Reading a minibinder's interface with a nucleotidyltransferase domain protein

Our starting design is a helical minibinder of 69 residues, and its target is a nucleotidyltransferase domain-containing protein from Chloroflexota. Nothing here is measured: the structures and the effects on binding are all computed predictions.

Target sequence: MFDWLLDVIHMTGELSTITPEQMEAYRRTARRREAQAVRAAAARRERALSVARTAAQLLKEQYAATRVVLYGSALDPRRFGQHSDIDLAAEGISPADFWRAWGAVEQLAPEFEINLIPLETASPSLLDHINTQGIEL

Starting design: MKLTKEEQKEAKKEQKELVKILKKLKGTPEYKKLLEEEAFKHGQAVANNPGYLPYYREINRAIQEIEKQ

The predicted pose of the binder on its target:
Amino acid sequence: MFDWLLDVIHMTGELSTITPEQMEAYRRTARRREAQAVRAAAARRERALSVARTAAQLLKEQYAATRVVLYGSALDPRRFGQHSDIDLAAEGISPADFWRAWGAVEQLAPEFEINLIPLETASPSLLDHINTQGIEL
Amino acid sequence: MKLTKEEQKEAKKEQKELVKILKKLKGTPEYKKLLEEEAFKHGQAVANNPGYLPYYREINRAIQEIEKQ
Repeated sequence: MFDWLLDVIHMTGELSTITPEQMEAYRRTARRREAQAVRAAAARRERALSVARTAAQLLKEQYAATRVVLYGSALDPRRFGQHSDIDLAAEGISPADFWRAWGAVEQLAPEFEINLIPLETASPSLLDHINTQGIEL
Repeated sequence: MKLTKEEQKEAKKEQKELVKILKKLKGTPEYKKLLEEEAFKHGQAVANNPGYLPYYREINRAIQEIEKQ
């Protein structure tokens, strides 16, 4: 049920003045805007995947990471929105270097918030999610 | 999952206290040891509840600012 449409009709009492042509024009504009938003979200997710791959290379080459996994909302095009973070889990980074490593990957792409966790501390449920759904980078 | 209001309050307090301690310890062996301990705590906290991520992200940014000195 489209509650907003019912509200407009009840507030105005002008149902007879809304033409089919006006309604179709509104719906056409809304569909166009929605399609543009879907395309923009998909493009943003592709940029996020590219950034994640670059971050993984940096972590492996400069910070001794042996495994880097992308997880979280970036795995699902329907969940990755304009405010979604890039969630990375890495194994092998020395605790002494961890914060510097995180700082370095944050510098790669100001468009994104990038989160980094050590795989060594992952809970069993997070490991299950990472191992069954994560993208190995 | 989101943190409760009480958890948010405690997380903000701990964040501020940690940053103050790190600023005082910069350049000492204790600074490096504390960073190592906090990396472990960060991983455990986020693994238990992702709602802690914003607080550790702010801690990371504060550490980067301290390191720029």

The binder's second and third helices lie against a target helix bearing Trp99 and Trp102, and reach a neighbouring strand around Asn115 and the loops nearby. Below, residues numbered up to 69 are the binder's, and higher numbers are the target's. Each mutant is made from, and compared with, the best design so far.

We begin on the third helix, where Arg57 forms salt bridges with the target's Asp85 and Glu113, hydrogen-bonds to Asn115 and lies against Trp102, while Ile63 touches Trp99. Does the mutant with Arg57→Tyr and Ile63→Leu hold on more tightly? Seemingly not; its predicted grip loosens drastically, and no reliable bound arrangement emerges. Losing a positive charge beside acidic residues is a plausible cause, though Leu63 may share the blame. We keep the starting design.

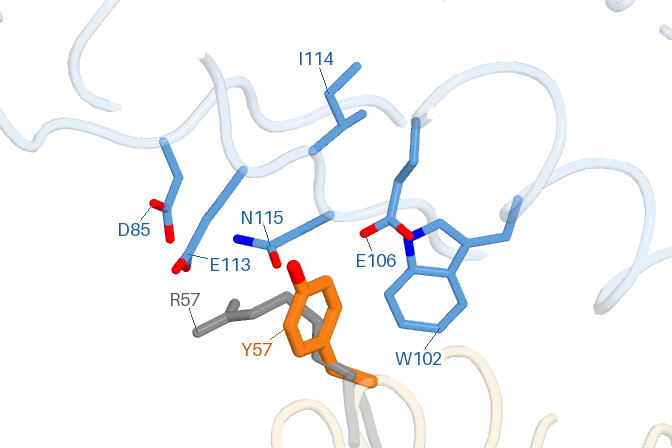
Arg57→Tyr near the target's Asp85, Glu113 and Asn115, with the old side chain gray, the new one orange and target residues blue. Only one of the repeated predictions is pictured each time, with dashes for its possible hydrogen bonds; the text counts only contacts that most of the models share.

His42, on the second helix, sits against the target's Phe98, Trp99 and Trp102 and hydrogen-bonds to the backbone of Leu116. Would His42→Phe leave binding unaffected? No, predicted binding rises, and we carry Phe42 forward. The hydrogen bond goes, but the ring keeps its aromatic neighbours and adds Ile117 and Pro118. So greasy a pocket probably prefers a fully nonpolar ring.

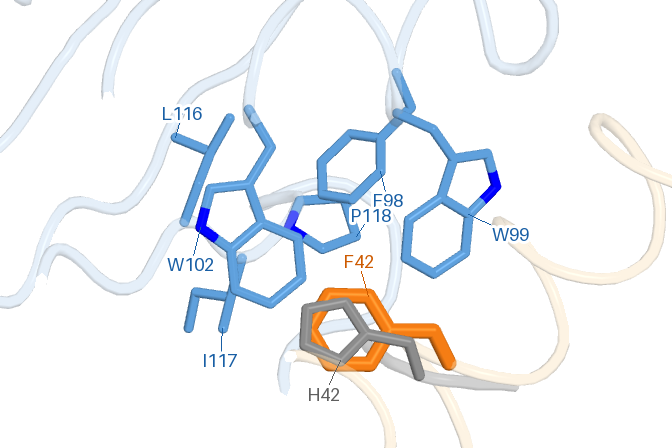
His42→Phe among the target's Phe98, Trp99, Trp102, Ile117 and Pro118.

Near Arg57 and its salt bridges, Asn60 touches both target tryptophans and hydrogen-bonds to Glu106. How would Arg57→Ala with Asn60→Phe change the interaction? It is predicted to weaken it, so neither stays. Ala57 retains only Trp102, while Phe60 spreads over the tryptophans, Gly103 and Glu106 without a hydrogen bond. The added packing may not repay the lost polar contacts, but we cannot separate the two changes.

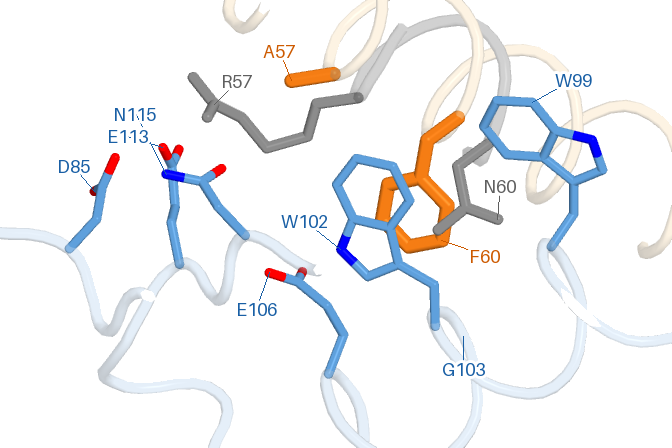
Arg57→Ala and Asn60→Phe, with the target's Asp85, Trp99, Trp102, Glu106 and Glu113.

Now leave the arginine in place. Does Asn60→Ser, at that same contact with Glu106 and the tryptophans, tighten the hold? The prediction says yes, and Ser60 joins the best design so far. It still touches both rings, but hydrogen-bonds to the backbone of Trp99 instead of Glu106. A small polar side chain seems to fit well this close to the target helix.

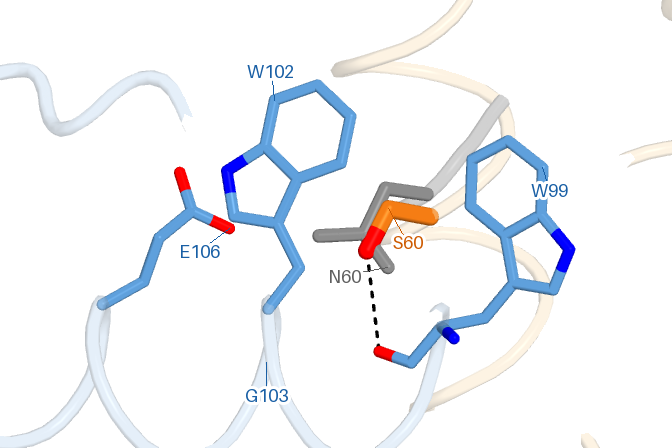
Asn60→Ser beside the target's Trp99, Trp102 and Glu106.

Leu35, on the second helix, rests against the target's Trp99 and hydrogen-bonds to it through its own backbone. Is it true that Leu35→Phe would make no difference? No, predicted binding falls steeply, and we keep leucine. The mutant has no dependable placement on the target, so there are no contacts to inspect. Perhaps the rigid ring cannot fit where leucine does.

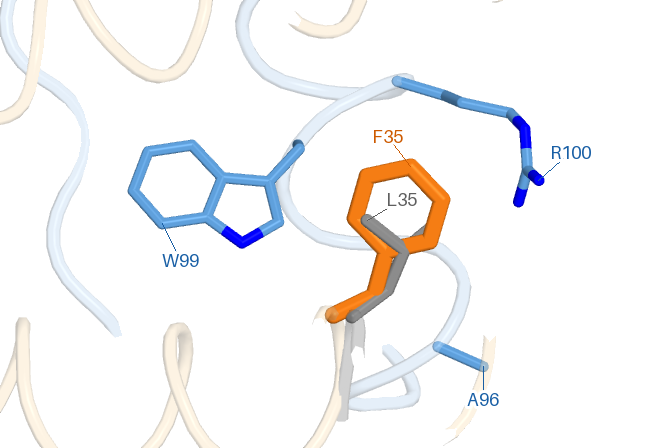
Leu35→Phe with the target's Ala96, Trp99 and Arg100.

Glu38, a turn along from Leu35, also leans on Trp99. What would Leu35→Arg with Glu38→Phe do to the interaction? It is expected to weaken it greatly, and both are dropped. Arg35 keeps the Trp99 contacts and hydrogen-bonds to the backbone of Ala96, but brings its positive charge near the target's Arg100. Phe38 only grazes Trp99. Repulsion and poorer packing could both contribute.

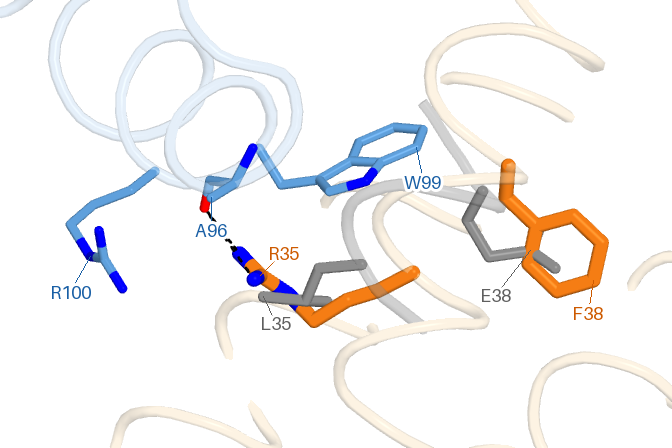
Leu35→Arg and Glu38→Phe near the target's Ala96, Trp99 and Arg100.

Take Glu38 on Trp99 again, along with the third helix's Leu53, which touches the target's Trp102 and Asn115. Does Glu38→Asp with Leu53→Val grip more firmly? Seemingly not; the modelled grip is far looser, so we discard it. Asp38 scarcely reaches Trp99, while Val53 keeps leucine's partners. Both side chains are shorter and less favourable in a helix, and either could be responsible.

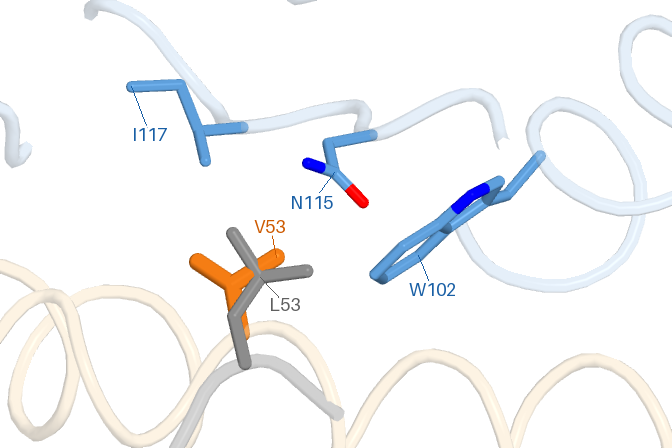
Leu53→Val with the target's Trp102, Asn115 and Ile117.

Near the end of the third helix, Glu67 forms a salt bridge with the target's Arg100. Would binding be indifferent to Glu67→Lys? No, it is predicted to drop, and glutamate stays. Lysine puts a positive charge beside the arginine, probably turning attraction into repulsion.

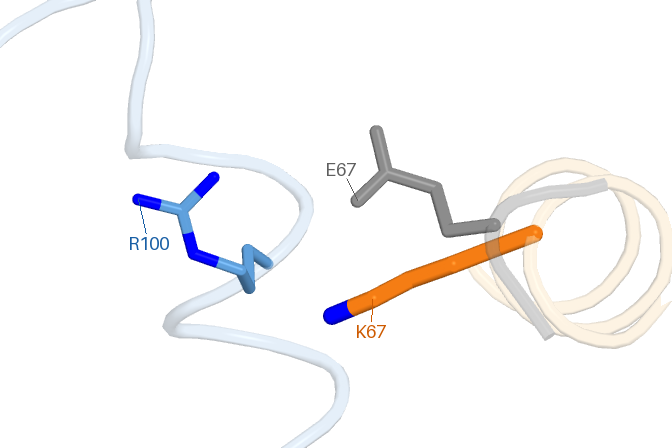
Glu67→Lys beside the target's Arg100.

Gly43, on the second helix, now just brushes the target's Pro118 and Thr121. How would Gly43→Ile alter the interaction? It would weaken it severely, by prediction, so we retain glycine. Isoleucine does pack against both residues, but Ala47 loses contact with the target's Ser123. The bulk may wedge the helix away from this loop: more local contact need not mean a better fit.

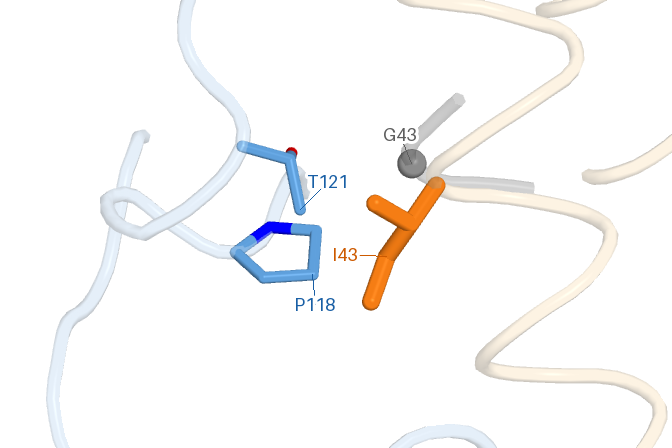
Gly43→Ile facing the target's Pro118 and Thr121.

Tyr56 lies within the third helix, against the target's Trp99. Does the Tyr56→Pro mutant hold on more tightly? Seemingly not; its computed hold is much weaker, and tyrosine remains. Proline touches both tryptophans, but Leu53 leaves Trp102 and Gln64 loses its hydrogen bond to Trp99. Lacking a backbone amide hydrogen, proline probably distorts the helix.

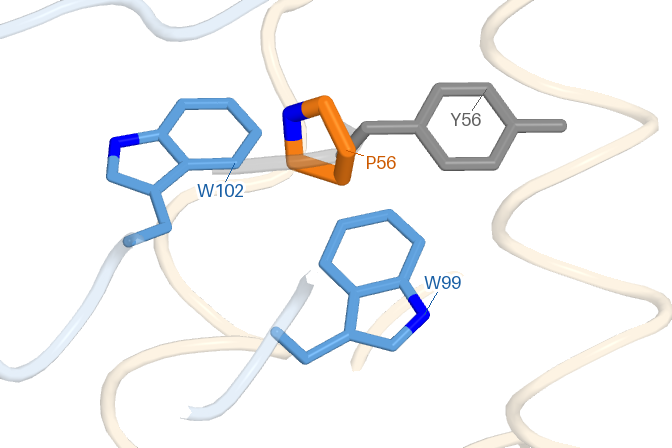
Tyr56→Pro with the target's Trp99 and Trp102.

Glu36, on the second helix, covers the target's Pro95 and Ala96. Is it true that Glu36→Asp would leave binding as it is? No, predicted binding drops sharply, and we keep glutamate. Aspartate carries the same charge but reaches only Pro95. Shorter reach and a weaker preference for helices may matter, though the contacts hardly explain so large a loss.

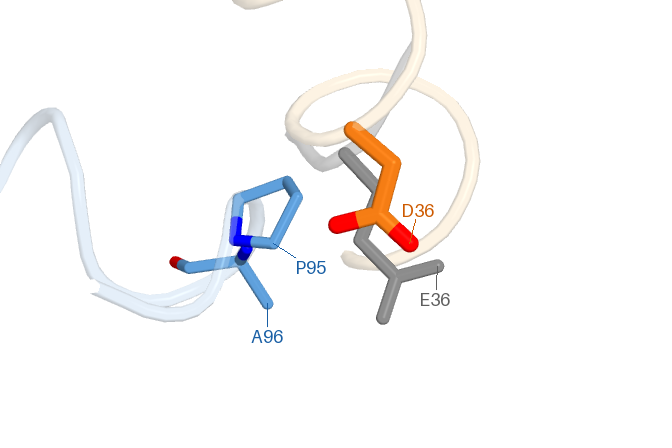
Glu36→Asp beside the target's Pro95 and Ala96.

Gln64, on the third helix, hydrogen-bonds to the backbone of the target's Trp99 and touches Gly103. How would Gln64→Asn affect the interaction? It is predicted to strengthen it, and Asn64 is carried forward. The hydrogen bond survives and the Gly103 contact goes. The shorter amide may make that bond with less lost flexibility, but the contacts themselves show no clear gain.

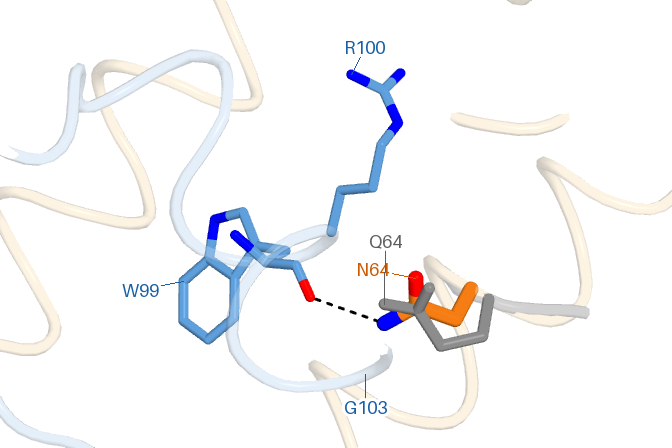
Gln64→Asn near the target's Trp99, Arg100 and Gly103.

Ala47, on the second helix, touches Ser123 in a target loop. Does Ala47→Ser give a tighter hold? Seemingly not; the predicted grip stays similar, so alanine stays too. Serine adds contact with Ala122 and a hydrogen bond to the backbone of Ser123, which may merely replace one made with water.

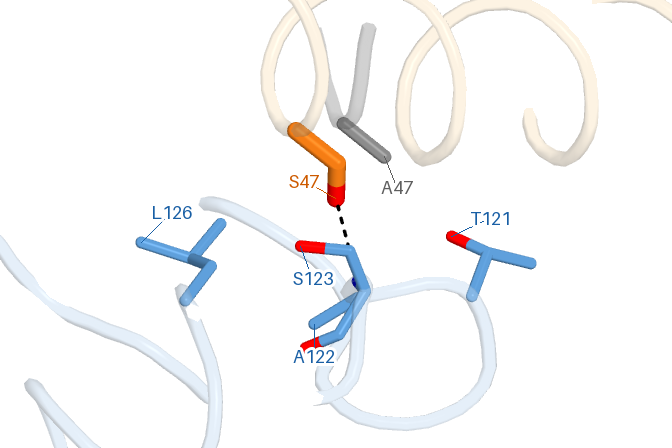
Ala47→Ser with the target's Thr121, Ala122 and Ser123.

On the same helix, Lys32 touches the target's Ala96, and Glu38 still leans on Trp99. Would Lys32→Glu with Glu38→Met leave binding untouched? No, modelled binding rises, and we adopt both. Glu32 forms a salt bridge with the target's Arg100, while Met38 lays a flexible, nonpolar chain on Trp99. Each makes chemical sense, but neither is tested alone.

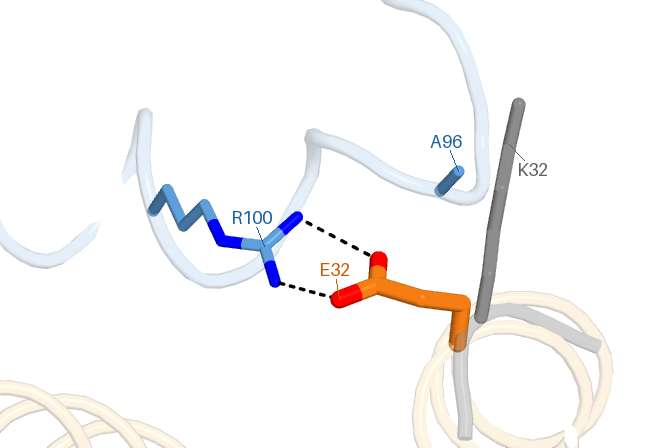
Lys32→Glu near the target's Ala96 and Arg100.

Val46, also on the second helix, by now makes only glancing contact with the target's Ile117. What would Val46→Thr do to the interaction? It likely wouldn't change it, according to the prediction, and we keep valine. Threonine finds no lasting partner on the target, suggesting this position contributes little.

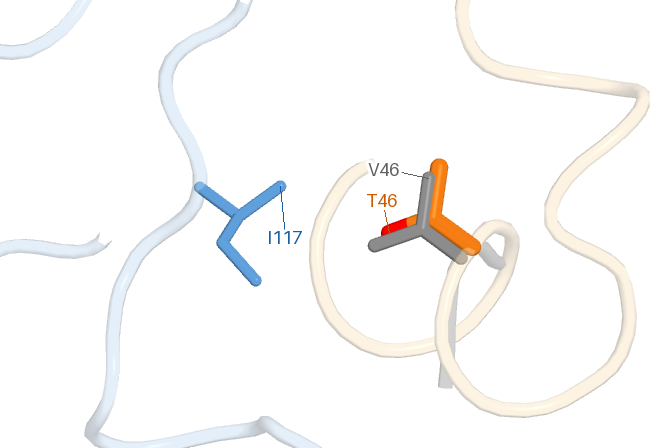
Val46→Thr near the target's Ile117.

Ala39 nestles against the target's Pro95, Phe98 and Trp99, and Leu53 against Trp102 and Asn115. Does Ala39→Gly with Leu53→Ile hold on more tightly? Seemingly not; the computed grip is about the same, and neither is kept. Gly39 gives up most of alanine's packing, while Ile53 keeps leucine's partners and adds Ile117. A loss and a gain may cancel, or both may be minor.

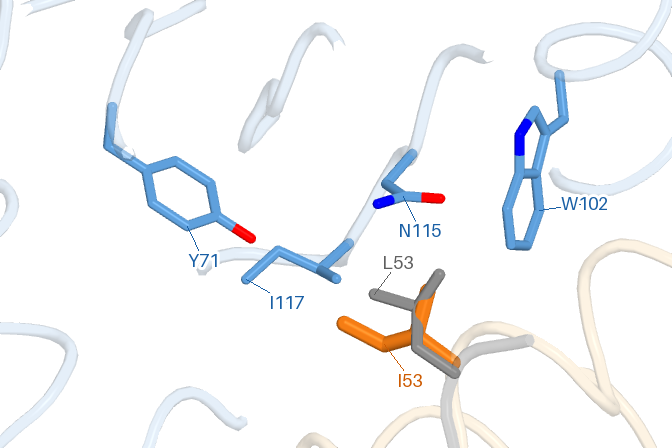
Leu53→Ile with the target's Trp102, Asn115 and Ile117.

The best design overall therefore carries Lys32→Glu, Glu38→Met, His42→Phe, Asn60→Ser and Gln64→Asn. It is predicted to bind far better than the starting design, with a confidently modelled interface.

Final design: MKLTKEEQKEAKKEQKELVKILKKLKGTPEYEKLLEEMAFKFGQAVANNPGYLPYYREISRAINEIEKQ

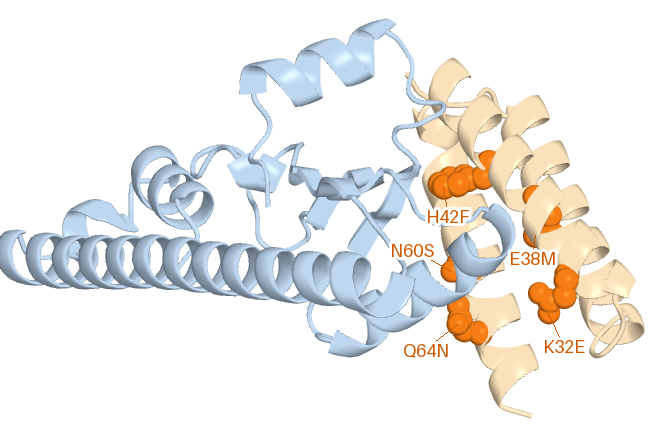
The final complex, with the target pale blue, the binder pale orange and the side chains that differ from the start as orange spheres.

So what does this target want? The predictions favor close, mostly nonpolar packing around its Trp99 and Trp102: phenylalanine at binder position 42 and leucine at 35, with methionine at 38, Tyr56, Ile63 and an aliphatic side chain at 53 completing the cover. They favor short polar side chains at 60 and 64, hydrogen-bonding to the backbone of Trp99, and glutamate at 36 against Pro95.

Around that core, they favor complementary charges: glutamates at 67 and probably 32 for the target's Arg100, and arginines for its acidic patch of Asp85, Glu106 and Glu113. Here Arg57 changes only alongside other residues, and Arg61 is never tested. Positions 46 and 47 appear to tolerate small polar replacements without benefit. The predictions argue against positive charge near Arg100, bulk at 43, phenylalanine at 35, aspartate at 36 and proline within the third helix.